# A nanobody against a DUF86 domain-containing protein

The target is a DUF86 domain-containing protein from Anaerolineae: MNERDKTRLADMLDAARTAVAFTVGRTRESLDSDLMFTFAAVRAIEIVGEAAAQVSQPAREQLNHIPWHNIIGMRNRIVHEYMNVDNDIVWEVLTRNLPFLIRQLEKFNSETDDIEPS

The starting nanobody, numbered sequentially along its chain: QVQLQESGGGLVQAGSSLRLACAATGSIISSYTVGWYRQAPGKQRGMVAIISPRGFTFYADSVKGRFTISRDNAKNTVYLQMNSLKPEDTATYYCHAFGVGSGDETLKQYSYWGQGTQVTVSS

A model of the two together, with the target as the first chain:
Amino acid sequence: MNERDKTRLADMLDAARTAVAFTVGRTRESLDSDLMFTFAAVRAIEIVGEAAAQVSQPAREQLNHIPWHNIIGMRNRIVHEYMNVDNDIVWEVLTRNLPFLIRQLEKFNSETDDIEPS
Amino acid sequence: QVQLQESGGGLVQAGSSLRLACAATGSIISSYTVGWYRQAPGKQRGMVAIISPRGFTFYADSVKGRFTISRDNAKNTVYLQMNSLKPEDTATYYCHAFGVGSGDETLKQYSYWGQGTQVTVSS
């Protein structure tokens, strides 16, 4: 895995963690009533998708538990269907898909830690 | 294990500036997503500004162009520079740190809140 791929994975993890942090103290209904929350969440999701799209095919094969097509397609749905994004889908991304992605990236990092494997 | 202490709040006139600081102890927060949230009486706690470990910033529209979030990892501190303050900015401001711990089979998510600092902006 090259340094460019490592940078993209780090950006994905960083943006995913940030998006999940937006949900603290909030509910699904917050997406309907707080446009600032919704815009921030959608922006963070876009960063995840943009970084994922730049990860090389060999790196995606090394991380084959990550649903790359779904992660990249999620960003594309948000960008291409800008006004049609369902807040139920946004909430599922924030509370299910991104926590799953975080777990997969953290698992990979612990398995390839450049310090003694534990 | 992270303890957050907010400072820099106070009573100021509209148009003034304040700088809030969120100092962390107990662990290094450079790998945490850190944010400022605010809560006015009778309102829900709302996001103001968030900064990721890699420097991505996120702002509520109501504060864009007036507030700037920054981090100083050497001091284990995150700042909120608040310019052109309005009475509507009156609230208790809370610092929030969110982190994910590495593990063999499980991820641990960590969420830490400070006790809050009051900002009051008079007309």

Binding outcomes here are judged from the interfaces of predicted structures, so both are computed rather than measured.

## CDR2 and CDR3 against the target's helices

What does Ser52Thr do in the nanobody's CDR2? Predicted binding is weaker, so the starting sequence remains the working design. Serine hydrogen-bonds to target Asp14, whereas the threonine variant has no reliable placement on the target. Threonine keeps the hydroxyl, so its extra methyl may crowd the site.

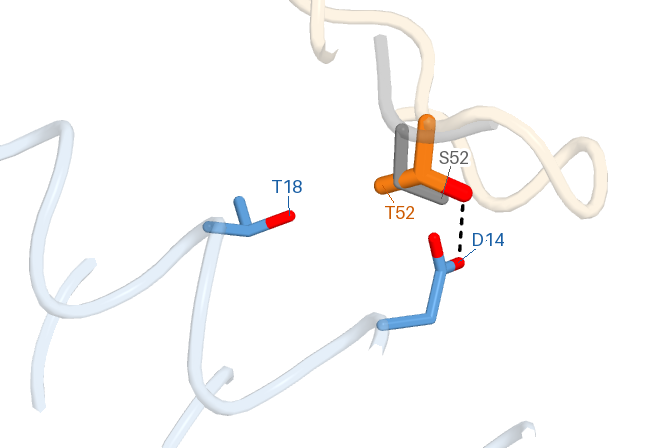
Ser52Thr near target Asp14 and Thr18, with the old side chain gray, the new one orange and target residues blue. Each close-up shows one of several predicted models, with close polar atoms joined by dashes; the text counts only contacts that most of the models share.

How does Phe98Leu fare in CDR3? It ranks worse and is set aside. The phenylalanine lies against target Val20 and Ala21, and with leucine the complex becomes uncertain. Both are hydrophobic, but a broad ring may cover these small side chains better.

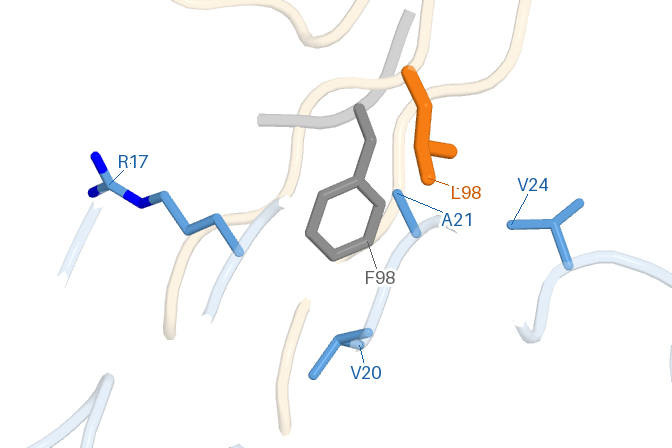
Phe98Leu with target Arg17, Val20, Ala21 and Val24.

What about Leu107Asp, further along CDR3? This change is expected to hurt, and leucine stays. It rests on target Ile102 and Arg103, while the aspartate variant yields no dependable binding mode. Although aspartate could in principle pair with arginine, it probably cannot replace nonpolar contact with the isoleucine.

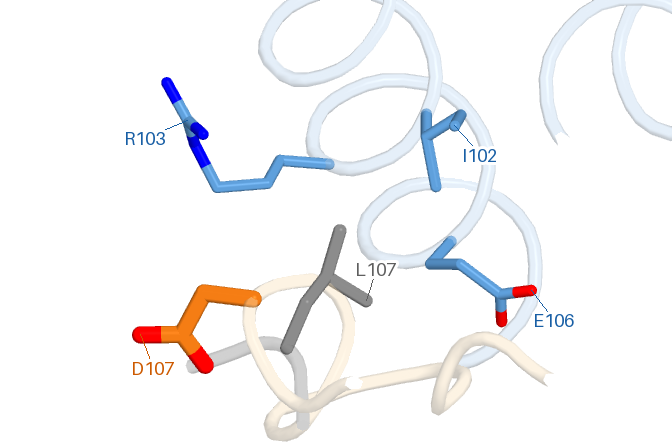
Leu107Asp overlaid on the earlier pose, with target Ile102, Arg103 and Glu106.

Does Thr57Asp in CDR2 make a difference? It is a predicted loss and is dropped. Thr57 has no consistent contact with the target, yet aspartate leaves the docking uncertain. The contacts do not explain why.

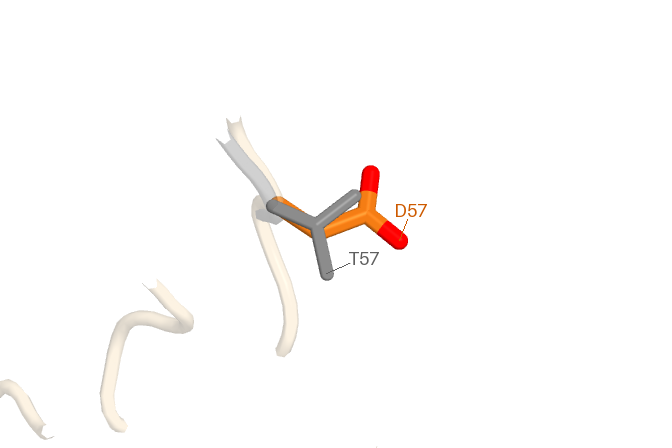
Thr57Asp, with no target residue close enough to draw.

What happens with Ser102Arg in CDR3? The variant ranks worse and is not kept. Serine hydrogen-bonds to target Glu106. Arginine might offer that acid a salt bridge, but no convincing complex emerges, perhaps because the long side chain does not fit.

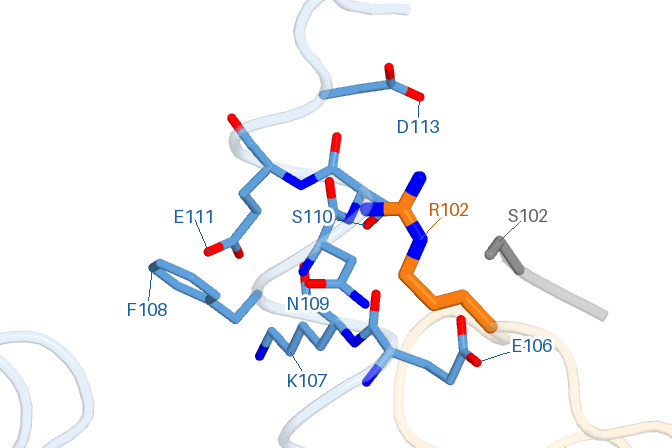
Ser102Arg overlaid on the earlier pose, with target Glu106 through Glu111 and Asp113.

## The middle of CDR3 and the area around target Asp14

How does Asp104Gly affect CDR3? It is a predicted gain and joins the working design. The aspartate has no lasting target contact, and glycine only grazes target Arg103, so direct contacts explain little. Removing a charge or freeing the backbone may help the loop settle.

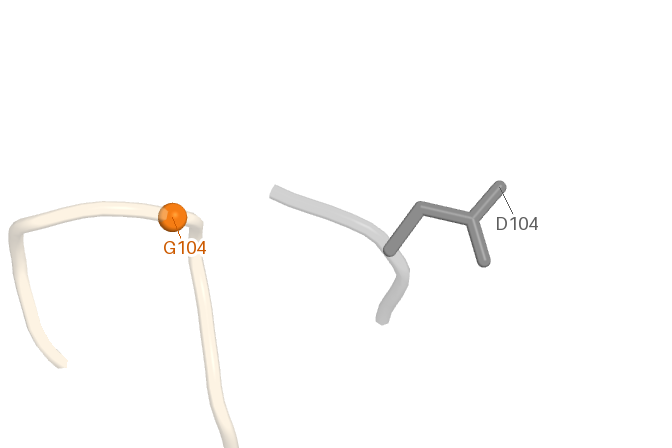
Asp104Gly with the old binder overlaid on the new pose and no target residue close enough to draw.

What comes of Pro53Ala in CDR2? Predicted binding is much stronger, and the change is carried forward. Proline only brushes target Asp14 in the working design, whereas alanine makes a backbone hydrogen bond to it. Proline's ring ties up its backbone nitrogen, so the likely benefit is a newly available NH for the acid to accept a bond from.

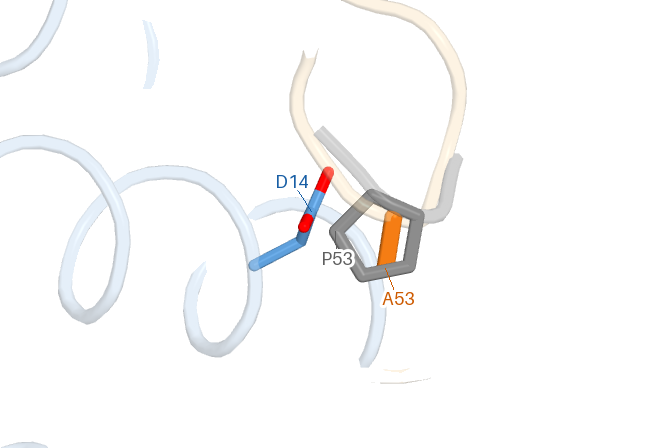
Pro53Ala beside target Asp14.

And Ser102Asn, back in CDR3? It is expected to hurt, so serine remains. Ser102 now hydrogen-bonds to target Glu106 through both backbone and side chain, but asparagine hardly reaches that residue. The nanobody's Val100 also loses its backbone bond to target Arg17. As with arginine, extra size may be the problem, here apparently shifting the loop.

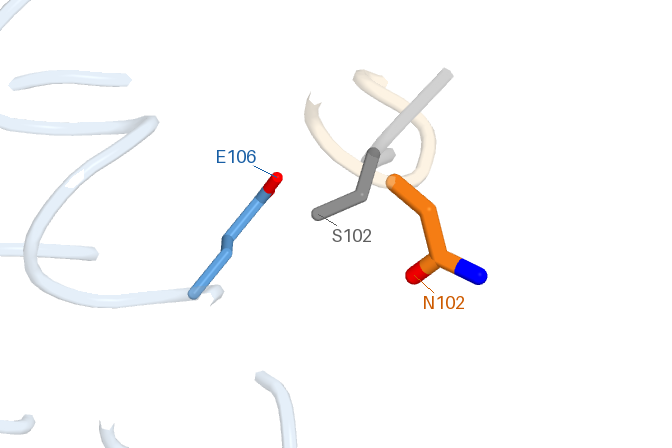
Ser102Asn beside target Glu106.

## Around target Thr18 and Ile102

What does Thr33Tyr do in CDR1? The result is a large predicted loss, and threonine is retained. Both residues touch target Thr18 and Ala21, but only threonine hydrogen-bonds to Thr18. With tyrosine, the nanobody's Val100 gains contact with Ala21, while its Asp61, His96 and Phe98 lose target Met36, Val24 and Val20, respectively. The ring seems to push the surrounding interface out of register.

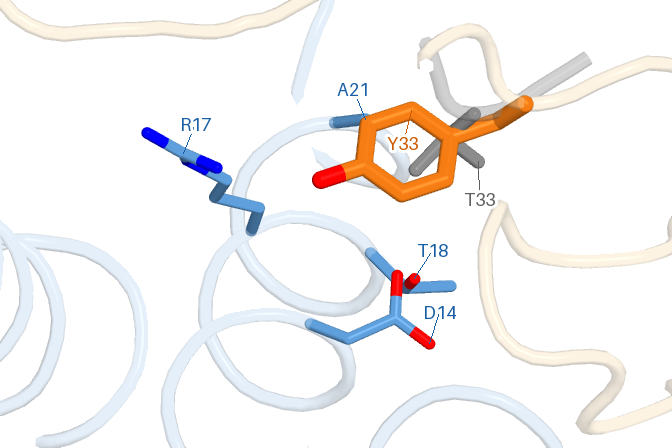
Thr33Tyr with target Asp14, Arg17, Thr18 and Ala21.

How does Ser52Lys fare in CDR2? It ranks far worse and is discarded. In place of serine's hydrogen bond to target Asp14, there is no trustworthy pose at all. Together with the threonine result, this suggests a site too tight for larger residues, even one of complementary charge.

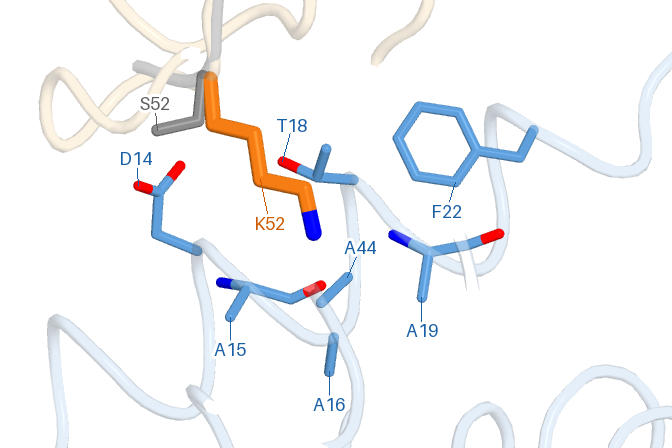
Ser52Lys overlaid on the earlier pose, with target residues including Asp14, Thr18, Phe22 and Ala44.

What is the effect of Leu107Gly in CDR3? Predicted binding is much weaker, so leucine again stays. It now nestles against target Pro99, Ile102 and Arg103, and the glycine variant cannot be placed with confidence. Since both aspartate and glycine rank below it, leucine's hydrophobic bulk probably anchors this end of the loop.

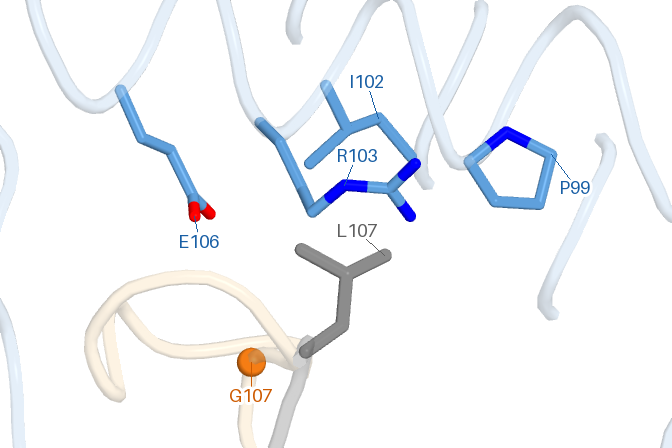
Leu107Gly with target Pro99, Ile102, Arg103 and Glu106.

## CDR3 and its neighbors on the target

What follows from Gly101Val? It is expected to help and enters the working design. Glycine only skims target Glu106, while valine meets Ile115 in the target's C-terminal tail. The nanobody's Ser31 and Tyr32 also gather on Ile115. Its Ser102 gains contact with target Arg103 but gives up the side-chain hydrogen bond to Glu106. The new nonpolar cluster plausibly outweighs that cost.

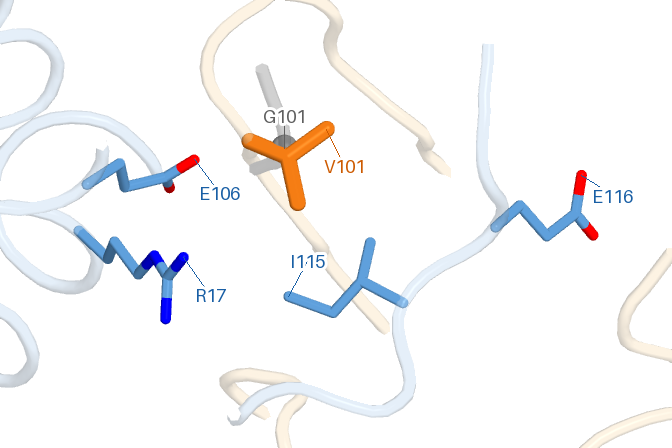
Gly101Val with target Arg17, Glu106, Ile115 and Glu116.

Where does Gln109Leu leave the design? It ranks worse and is not adopted. Glutamine lightly touches target Val20, and leucine just as lightly touches Val24. Meanwhile, the nanobody's Ser31 and Tyr32 lose target Ile115, and its framework Met47 loses target Ala40. The added hydrophobicity seems to buy little while disturbing packing elsewhere.

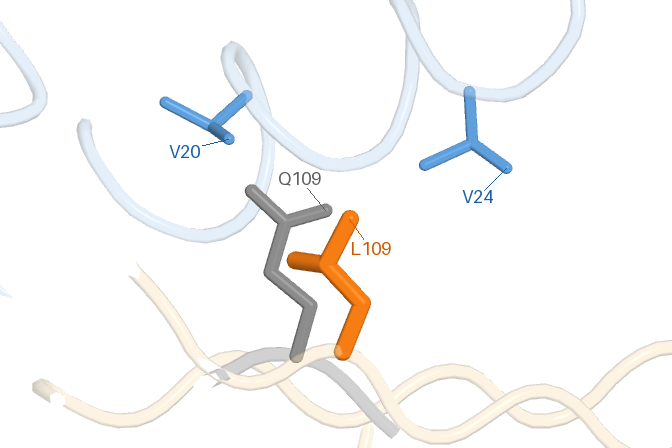
Gln109Leu with target Val20 and Val24.

What about Gly104Trp? This is a predicted loss, and glycine remains. Glycine's faint contact with target Arg103 disappears, and tryptophan finds no stable partner. The nanobody's Ser102 regains its side-chain bond to target Glu106, but its Ser31 and Tyr32 lose target Ile115, and its Met47 loses target Ala40. Glycine outranks both aspartate and tryptophan here, which suggests that the loop benefits from flexibility.

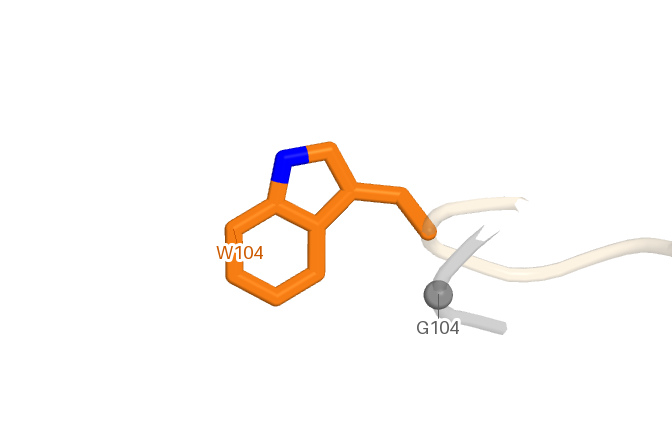
Gly104Trp, with no target residue close enough to draw.

How does Ser102Ala compare? Predicted binding is about the same, so the working design keeps serine. Both residues lie against target Arg103 and Glu106 and make the backbone hydrogen bond to Glu106. The variant adds contacts from the nanobody's Ile28 and Ser30 to target Asp114, without a clear benefit. Set beside arginine and asparagine, alanine suggests that small size matters more than the hydroxyl, at least with Val101 present.

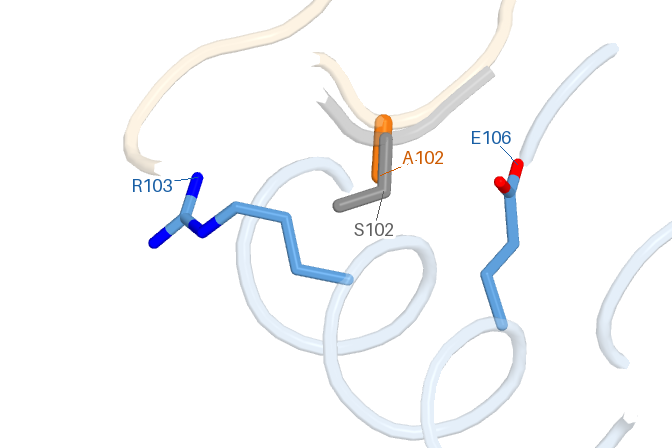
Ser102Ala with target Arg103 and Glu106.

What does Val100His do? It ranks far worse and is left out. Valine packs against target Arg17 and makes a backbone hydrogen bond to it. Histidine touches Arg17 and target Ile102 but lacks that bond, and the nanobody's Ser31, Tyr32 and Val101 all lose target Ile115. The larger, more polar ring probably displaces the stretch of CDR3 that holds the tail.

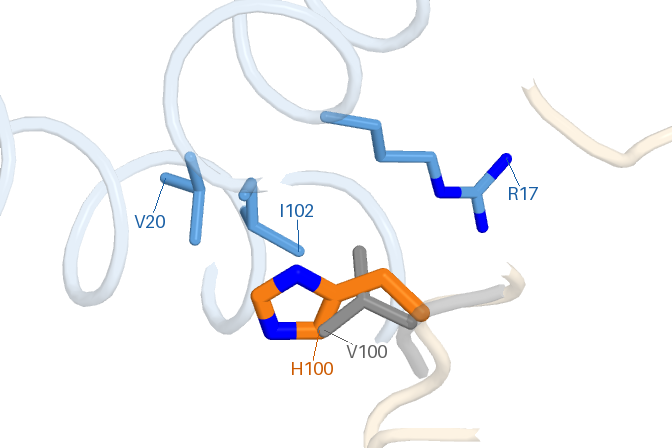
Val100His with target Arg17, Val20 and Ile102.

## The whole interface

The best design carries Pro53Ala/Gly101Val/Asp104Gly. It ranks far better than the start, and its interface is confidently predicted.

Its sequence is: QVQLQESGGGLVQAGSSLRLACAATGSIISSYTVGWYRQAPGKQRGMVAIISARGFTFYADSVKGRFTISRDNAKNTVYLQMNSLKPEDTATYYCHAFGVVSGGETLKQYSYWGQGTQVTVSS

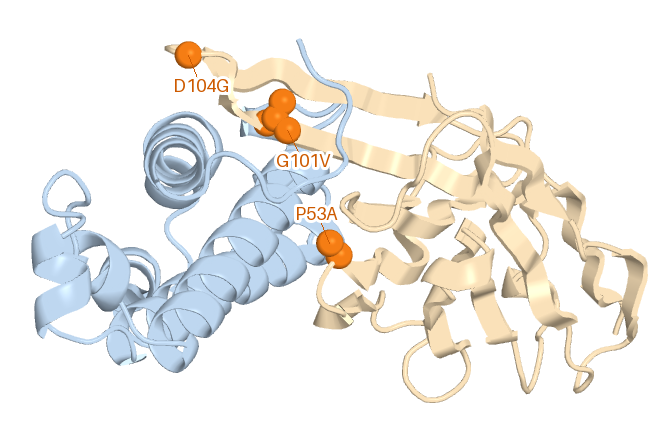
The final complex, with the target pale blue, the nanobody pale orange and the changed side chains as orange spheres.

Around target Asp14 and Thr18, the predictions favor compact hydrogen-bonding residues: serine at nanobody position 52, threonine at 33 and a free backbone NH at 53. Nearby, the nanobody's Arg54 forms a salt bridge with target Asp11, while its Phe56 and Phe58 cover a helical surface that includes target Ile47. Those residues are never varied, so their importance is inferred from contacts alone.

In CDR3, the predictions favor well-fitted hydrophobic side chains: Phe98 on target Val20, Ala21 and Val24, Leu107 on target Pro99 and Ile102, and Val101 on target Ile115. They also favor valine at 100 and a small residue at 102, whose backbones bond to target Arg17 and Glu106, along with glycine at 104.

They disfavor added bulk at nanobody positions 33, 52, 100, 102 and 104, proline at 53, and trimming the side chains at 98 or 107. Aspartate at 57 and leucine at 109 also rank worse, despite little direct contact at either position. None of the charges introduced near an oppositely charged target residue brings a predicted gain, which suggests that fit comes first on this surface.